A proline on a helix of arsenate reductase, flanked by a polar loop and by charged side chains, marks the site covered by a 75-residue minibinder. The binder meets it with its first and third helices. Every structure and binding outcome described here is a computational prediction, not a measurement.

Target sequence: MTKPKVAFICTHNSCRSQIAEALGRHLASDVFDSYSAGTAPKRTINPDAVRLVKERYGIDMLANGQHNKALTDLPQVDVVITMGCGVQCPSLPAQMRQDWGLDDPTGLGDDKFNQVIDQLEERVKELKEALQTTKLGR

Starting binder sequence: DFEVYEKYINYLVDYFEEKGNEELYELAQEIRELLKKKRDEELARKVARYFYEYEEIDPEEFKEFLEEILEELKQ

Here is the predicted structure of the unmutated complex.
Amino acid sequence: MTKPKVAFICTHNSCRSQIAEALGRHLASDVFDSYSAGTAPKRTINPDAVRLVKERYGIDMLANGQHNKALTDLPQVDVVITMGCGVQCPSLPAQMRQDWGLDDPTGLGDDKFNQVIDQLEERVKELKEALQTTKLGR
Amino acid sequence: DFEVYEKYINYLVDYFEEKGNEELYELAQEIRELLKKKRDEELARKVARYFYEYEEIDPEEFKEFLEEILEELKQ
């Protein structure tokens, strides 16, 4: 019996999806395994995202094995969560799909970053509860 | 948190070493030394964000940016 695998997807895999992966590992690793990727990944994680996640949660996204990945670098996953990428991610098969539609906070200041982080935390907790209750295949 | 941005300054130094751009490598090293000495988080953040935003940077434009940072650090 293996935990469902969840992939968080945004365009650059530098901000929203990396934060979601970090929060998934931090809040929900007992329920699901977390991954992230981008449709057009950048070479590094957004430095403001790294700073703020470290400040708020004590998570060092650079040290914990997170890095920018393409969709092809993902394992086979059960759940795909998109975060406002305007392009569909049709090449990723999954049993469940959601679009969280969150804004990219890049360059918009700490207040906007923190709003997006709050939304991601809430969404990760909701996903954890849904996957505990619904159980993919059990 | 200066330490987060310092990691990106290390990435920048490594980037120019890998590209073989000796002039920008030496400039980046000087900037790294001064940022560490002063612990100027705002300028470190500015350098980190510039490196993050501009993956394919014209070397002349990057040099101009780094020279402006260096000038601010020497004030």

Each candidate is built from the working design, the best so far, and compared with it. Substitutions are always in the binder, and target residues are identified as such.

## Candidate 1

What follows from p.Val4Asp, p.Arg45Glu and p.Arg49Glu? Val4, in helix 1, rests against target Val50 and Arg51. Both arginines, in helix 3, form salt bridges with target Asp48, and Arg45 also reaches target Asp110.

Predicted affinity falls sharply, and no reliable binding arrangement emerges. The new glutamates probably repel the target's aspartates, though the lost valine may also matter.

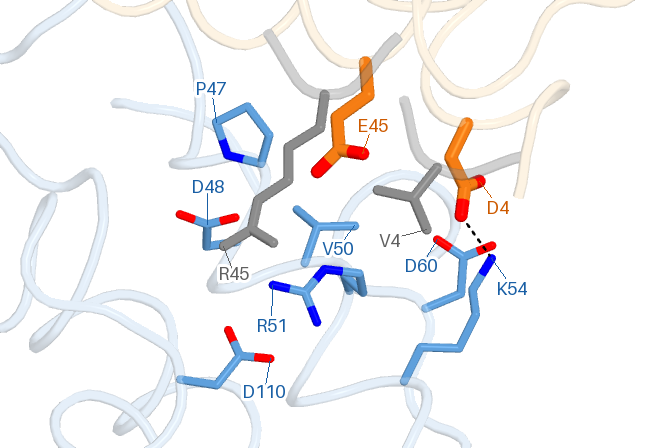
Substitutions p.Val4Asp and p.Arg45Glu, with old side chains gray, new ones orange, and target residues including Asp48, Val50 and Arg51 blue. Only one of the repeated predictions is pictured each time, with dashes for its possible hydrogen bonds; the description keeps to bonds found in a majority of the models.

## Candidate 2

How do p.Asp1Glu, p.Val4Gln and p.Ala48Met fare? Asp1, at the chain's start, pairs with target Lys54 and touches target Arg51. Val4 meets target Val50 and Arg51, while Ala48 in helix 3 meets the proline, target Pro47.

The predicted loss is large, and the binder cannot be placed with confidence. Glutamine may be too polar for its patch, or methionine too bulky beside the proline.

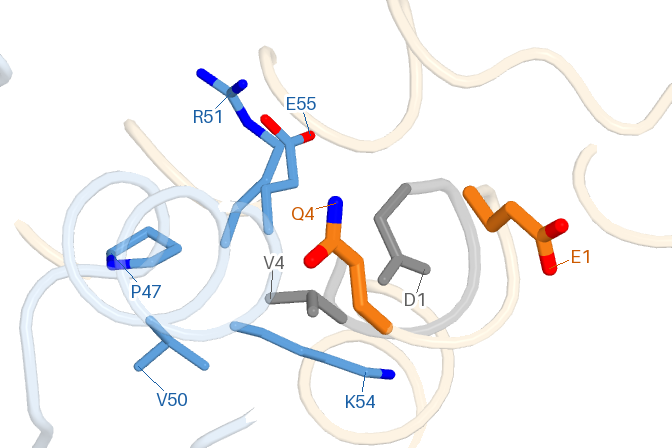
Substitutions p.Val4Gln and p.Asp1Glu, overlaid on the earlier pose, near target Val50, Arg51 and Lys54.

## Candidate 3

What happens to binding with p.Tyr8Glu, p.Tyr11Met and p.Tyr15Asn in helix 1? Tyr8 hydrogen-bonds to the backbone of target Ile45 and lies against target Pro47 and Leu62. Tyr11 contacts target Thr44, and Tyr15 grazes target Arg43.

The candidate comes out far behind in the prediction, with no dependable pose. Replacing the well-connected Tyr8 with a charge is a plausible cause, although it is not isolated.

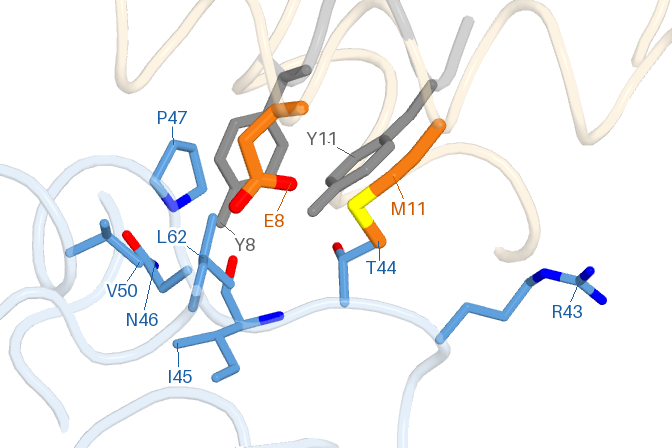
Substitutions p.Tyr8Glu and p.Tyr11Met beside target Thr44, Ile45, Pro47 and Leu62.

## Candidate 4

What do p.Asp1Ser, p.Arg49Trp and p.Phe51Met do? Asp1 pairs with target Lys54 and Arg49 with target Asp48, while Phe51 in helix 3 leans on target Arg43.

They are predicted to weaken binding greatly. Trp49 lies against target Asp48 and Thr106, but Ser1 and Met51 make only glancing contacts. The new ring apparently cannot make up for the lost charge pairing and phenylalanine packing.

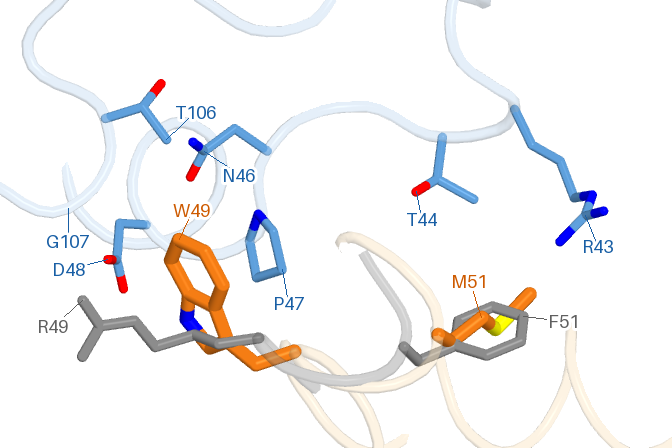
Substitutions p.Arg49Trp and p.Phe51Met with target Arg43, Asp48 and Thr106.

## Candidate 5

How does the interface respond to p.Glu3Asp, p.Val4Glu and p.Tyr5Leu in helix 1? Glu3 brushes target Lys54, and Val4 meets target Val50 and Arg51. Tyr5 covers target Pro47 and hydrogen-bonds to target Asp48 and Arg51.

Predicted affinity falls steeply, leaving the binder's position uncertain. Leucine cannot supply tyrosine's hydrogen bonds, and glutamate probably suits target Val50 poorly.

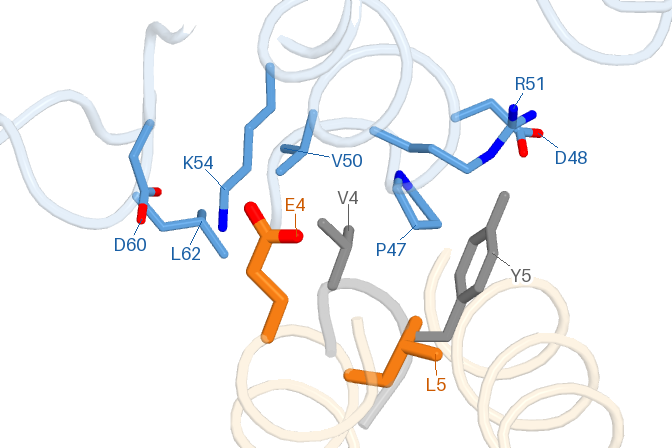
Substitutions p.Val4Glu and p.Tyr5Leu near target Pro47, Asp48, Val50 and Arg51.

## Candidate 6

What comes of p.Val4Ile, p.Tyr15Phe and p.Tyr52Asn? Val4 contacts target Val50 and Arg51, and Tyr15 skims target Arg43. Tyr52, in helix 3, spreads across target Ser14, Lys42 and Thr44 through Pro47.

Predicted affinity rises, and this becomes the working design. Ile4 keeps valine's partners, while Phe15 settles against target Arg43. Asn52 hydrogen-bonds to target Ser14 and to both the side chain and backbone of target Thr44. Nearby, Glu53 gains a salt bridge to target Lys42, though Tyr5 loses its bond to target Asp48. A small amide may match this polar loop better than a ring does, but the gain belongs to the whole set.

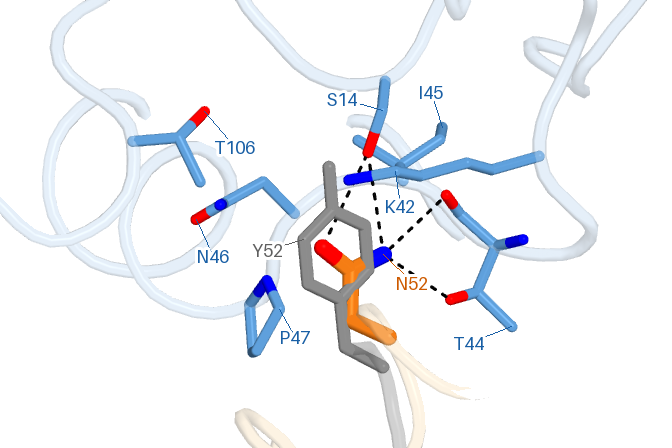
Substitution p.Tyr52Asn among target Ser14, Thr44, Asn46 and Pro47.

## Candidate 7

Where do p.Lys7Gln, p.Phe15Tyr and p.Asn52Tyr lead? Lys7, in helix 1, pairs with target Asp60 and touches target Leu62. Phe15 meets target Arg43, and Asn52 bonds to target Ser14 and Thr44.

The result is a predicted loss. Gln7 and Tyr15 preserve the packing, but the salt bridges to target Asp60 and Lys42 disappear. Tyr52 trades asparagine's hydrogen bonds for broad contact, suggesting that covering more surface does not replace specific polar pairing.

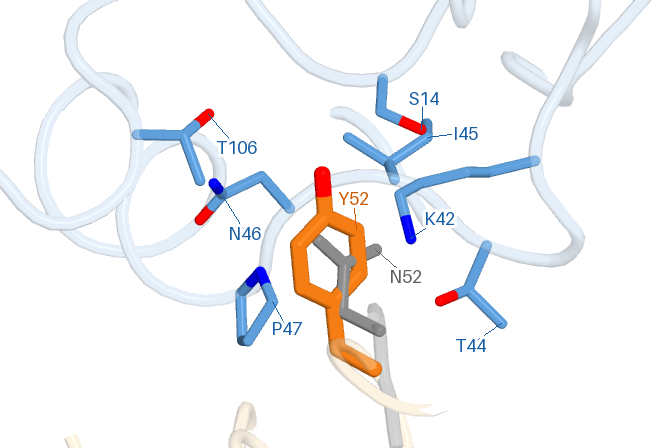
Substitution p.Asn52Tyr with target Ser14, Lys42 and Thr44.

## Candidate 8

What is the effect of p.Lys7Arg, p.Tyr11Met and p.Glu71Ser? Lys7 contacts target Asp60 and Leu62, Tyr11 rests on target Thr44, and Glu71 in helix 4 has no lasting target partner.

This candidate comes out ahead in the prediction, and its substitutions are carried forward. Arg7 retains lysine's salt bridge and packing, Met11 turns to target Leu62, and Ser71 stays out of contact. Flexible, nonpolar methionine plausibly suits the leucine, although its share cannot be separated.

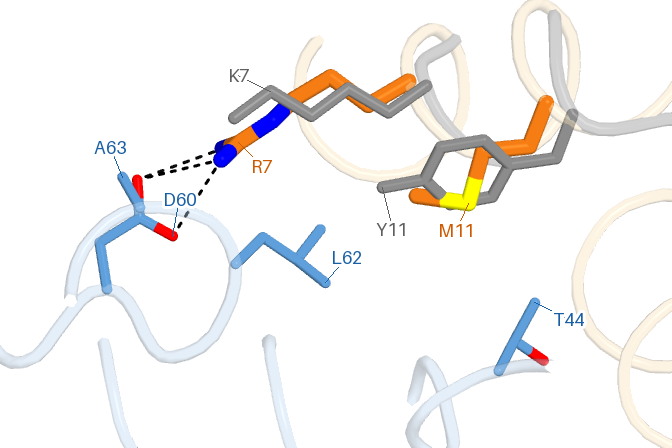
Substitutions p.Lys7Arg and p.Tyr11Met near target Thr44, Asp60 and Leu62.

## Candidate 9

How do p.Ile4Arg, p.Tyr8Phe and p.Glu55Asp compare? Ile4 sits against target Val50 and Arg51, and Tyr8 bonds to the backbone of target Ile45. Binder Glu55, in helix 3, engages both the charge and backbone of target Arg43.

A large predicted loss follows. Arg4 pairs with target Glu55 but approaches the like charge of target Arg51. Phe8 still packs but lacks the bonding hydroxyl, and Asp55 keeps the salt bridge without the backbone bond. Repulsion and lost hydrogen bonds may both contribute.

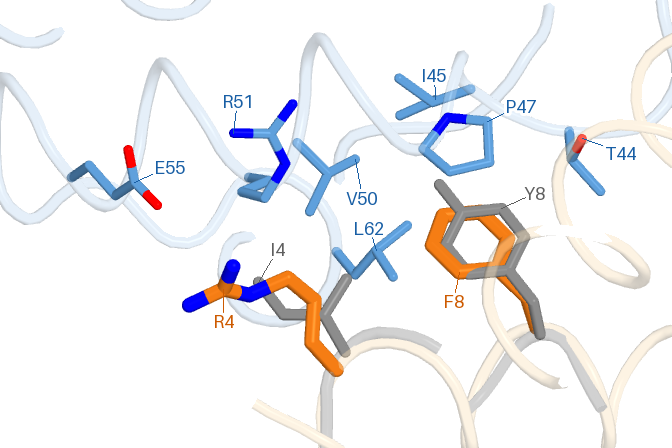
Substitutions p.Tyr8Phe and p.Ile4Arg beside target Ile45, Arg51 and Glu55.

## Candidate 10

What changes with p.Arg45Lys, p.Ala48Leu and p.Glu56Asp in helix 3? Arg45 pairs with target Asp48, Ala48 touches target Pro47, and Glu56 just reaches target His12 and Lys42.

Predicted affinity falls a long way. Leu48 still meets the proline, but Lys45 and Asp56 have no stable partners. Arg49 also loses target Asp48, and Tyr5 its bond to target Arg51. Leucine's bulk may shift the binder enough to disrupt these links.

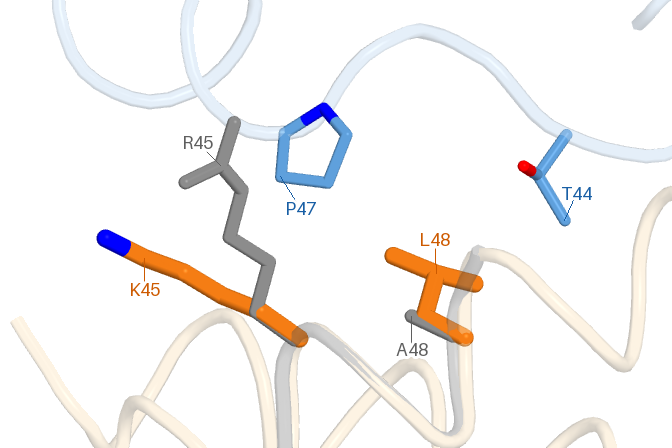
Substitutions p.Arg45Lys and p.Ala48Leu with target Thr44 and Pro47, the old binder overlaid on the new pose.

## Candidate 11

What results from p.Phe15Met, p.Asn52Trp and p.Glu55Ala? Binder Phe15 and Glu55 both contact target Arg43. In the working design, Asn52 hydrogen-bonds to target Ser14, Thr44 and Asn46.

The set is predicted to weaken binding. Met15 and Ala55 touch target Arg43, whose salt bridge passes to binder Glu56. Trp52 keeps some hydrogen bonding but loses the bonds to the side chains of target Thr44 and Asn46, which may explain part of the decline.

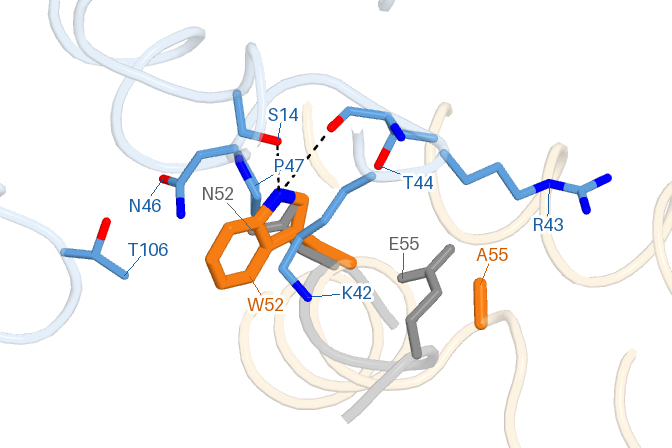
Substitutions p.Asn52Trp and p.Glu55Ala near target Ser14, Arg43, Thr44 and Asn46.

## Candidate 12

Which way do p.Met11Ser, p.Lys46Glu and p.Glu55Ser move the prediction? Met11 lies on target Leu62, binder Glu55 holds target Arg43, and Lys46 in helix 3 has no regular target contact.

The candidate comes out behind in the prediction. None of the new residues keeps hold of the target, probably because the serines are too short to reach the former partners.

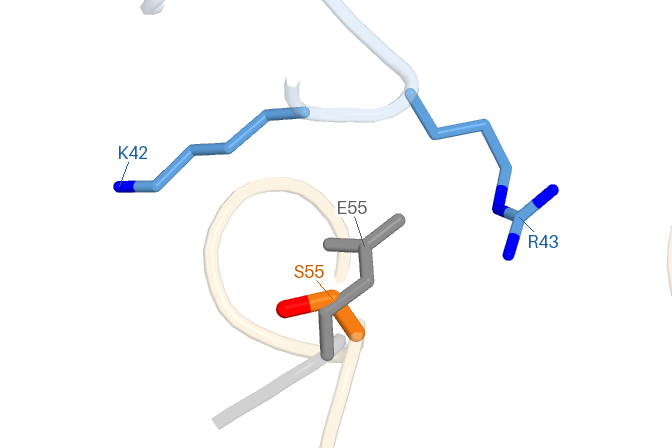
Substitution p.Glu55Ser beside target Lys42 and Arg43.

## Candidate 13

What do p.Arg7Tyr, p.Asn52Trp and p.Phe62Tyr bring? Arg7 pairs with target Asp60, Asn52 bonds to the target's polar loop, and Phe62 in helix 4 lies outside the interface.

Predicted affinity falls. Tyr7 touches target Leu62 without a salt bridge, while Tyr8 and Met11 lose that leucine. Trp52 spreads widely but reproduces only part of asparagine's bonding, and Tyr62 remains uninvolved. The ring at position 7 may displace its neighbours.

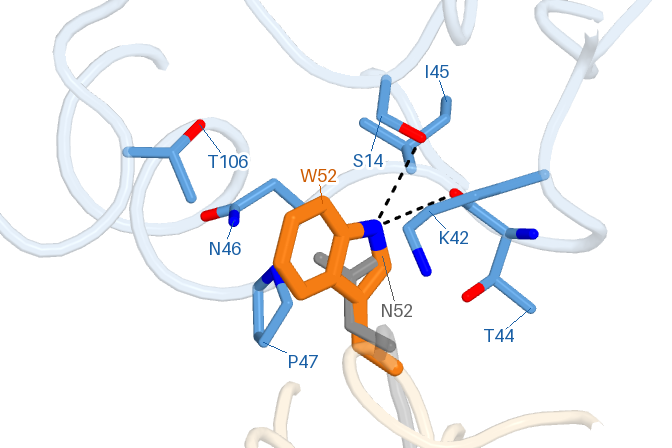
Substitution p.Asn52Trp among target Ser14, Lys42, Thr44 and Thr106.

## Candidate 14

How does the binder fare with p.Tyr8Met, p.Arg45Lys and p.Arg49Val? Tyr8 nestles among target Thr44, Ile45, Pro47 and Leu62, and both arginines pair with target Asp48.

It comes out far behind in the prediction. Lys45 keeps its salt bridge, but Val49 only touches target Pro47. Met8 makes nonpolar contacts without bonding to the backbone of target Ile45. Packing alone seems insufficient at one or both of positions 8 and 49.

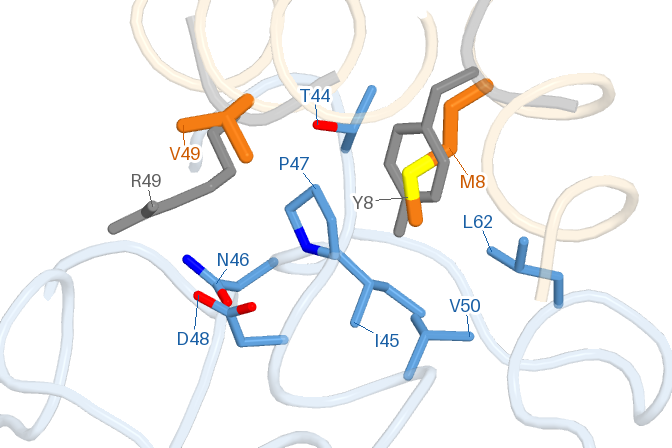
Substitutions p.Tyr8Met and p.Arg49Val with target Ile45, Pro47, Asp48 and Leu62.

## Candidate 15

What happens with p.Arg7Tyr, p.Asn52Phe and p.Glu56Asp? Arg7 contacts target Asp60 and Leu62, Asn52 bonds to target Ser14, Thr44 and Asn46, and Glu56 brushes target His12 and Lys42.

There is a predicted loss. Tyr7 retains only target Leu62, Asp56 has no steady partner, and Phe52 covers the loop with a side chain that cannot replace asparagine's hydrogen bonds. Lost polar pairing, including that of Glu53 with target Lys42, is a likely reason.

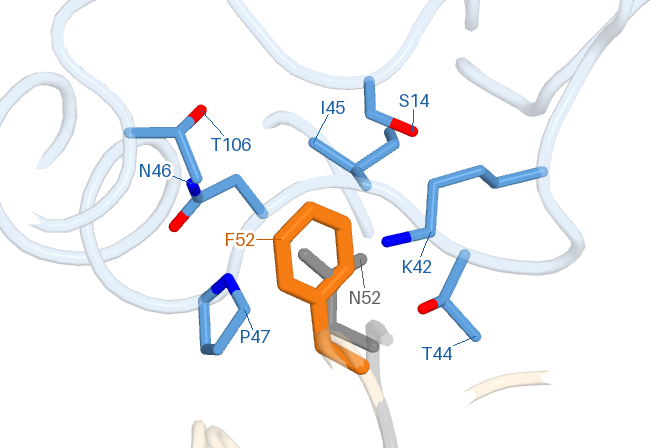
Substitution p.Asn52Phe near target Ser14, Lys42, Thr44 and Asn46.

## Candidate 16

Where do p.Met11Val, p.Arg49Tyr and p.Phe51Asp leave the design? Met11 touches target Leu62, Arg49 pairs with target Asp48, and Phe51 rests on target Arg43 and Thr44.

They are predicted to weaken binding severely. Val11 shifts to target Arg43 and Thr44, and Asp51 pairs with that arginine. Tyr49 hydrogen-bonds to target Asp48, which loses its salt bridge to binder Arg45 as well. The new contacts probably cannot offset leaving this aspartate without a positive partner.

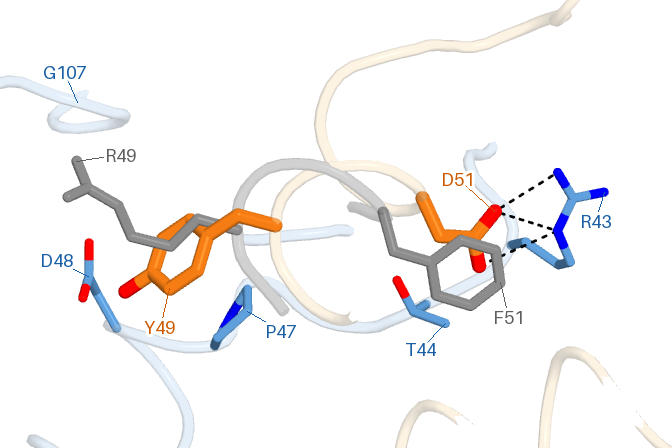
Substitutions p.Arg49Tyr and p.Phe51Asp beside target Arg43, Thr44 and Asp48.

## Candidate 17

What follows from p.Tyr5Ile, p.Phe15Tyr and p.Arg45Lys? Tyr5 covers target Pro47 and bonds to target Arg51, Phe15 meets target Arg43, and Arg45 pairs with target Asp48.

Predicted affinity falls heavily. Ile5 and Tyr15 only graze the target, Lys45 lies against the like-charged target Arg51 with no salt bridge, and binder Glu55 loses its bonds to target Arg43. Loosening along both helices may be responsible.

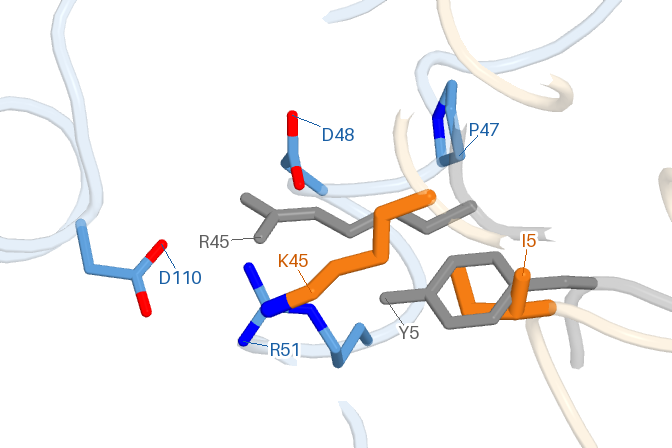
Substitutions p.Arg45Lys and p.Tyr5Ile near target Pro47, Asp48 and Arg51.

## What the predictions favor

Candidate 8 is the best overall, a large predicted gain over the start with a confidently modelled interface. It carries p.Val4Ile, p.Lys7Arg, p.Tyr11Met, p.Tyr15Phe, p.Tyr52Asn and p.Glu71Ser.

Final binder sequence: DFEIYERYINMLVDFFEEKGNEELYELAQEIRELLKKKRDEELARKVARYFNEYEEIDPEEFKEFLEEILSELKQ

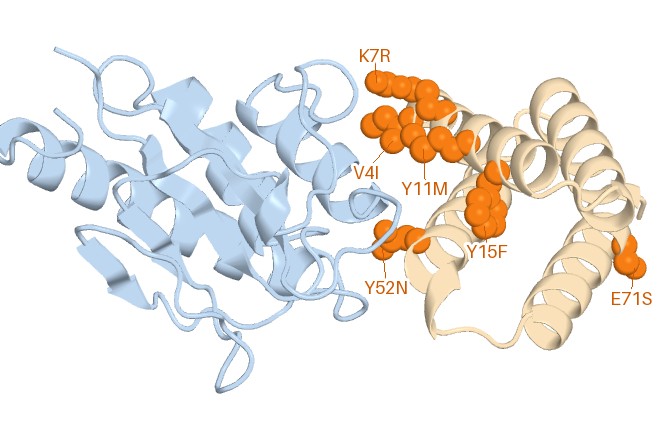
The final complex, with the target pale blue, the binder pale orange and side chains that differ from the start as orange spheres.

Because substitutions come in groups, individual preferences are inferences. On helix 1, the predictions favor a branched nonpolar residue at position 4 against target Val50, and tyrosines at 5 and 8 that cover target Pro47 while hydrogen-bonding to target Arg51 and the Ile45 backbone. They also favor a positive charge at 7 for target Asp60, with methionine at 11 against target Leu62.

On helix 3, they favor a small alanine at 48 over the proline, arginines at 45 and 49 for target Asp48, and asparagine at 52 for target Ser14, Thr44 and Asn46. Target Arg43 is best served by phenylalanines at binder positions 15 and 51 and glutamate at 55.

The choices to avoid, on these predictions, are polar or charged residues at 4, bulk at 48, aromatic rings at 7 or 52, and substitutions that give up the tyrosine hydrogen bonds or the salt bridges to target Asp48.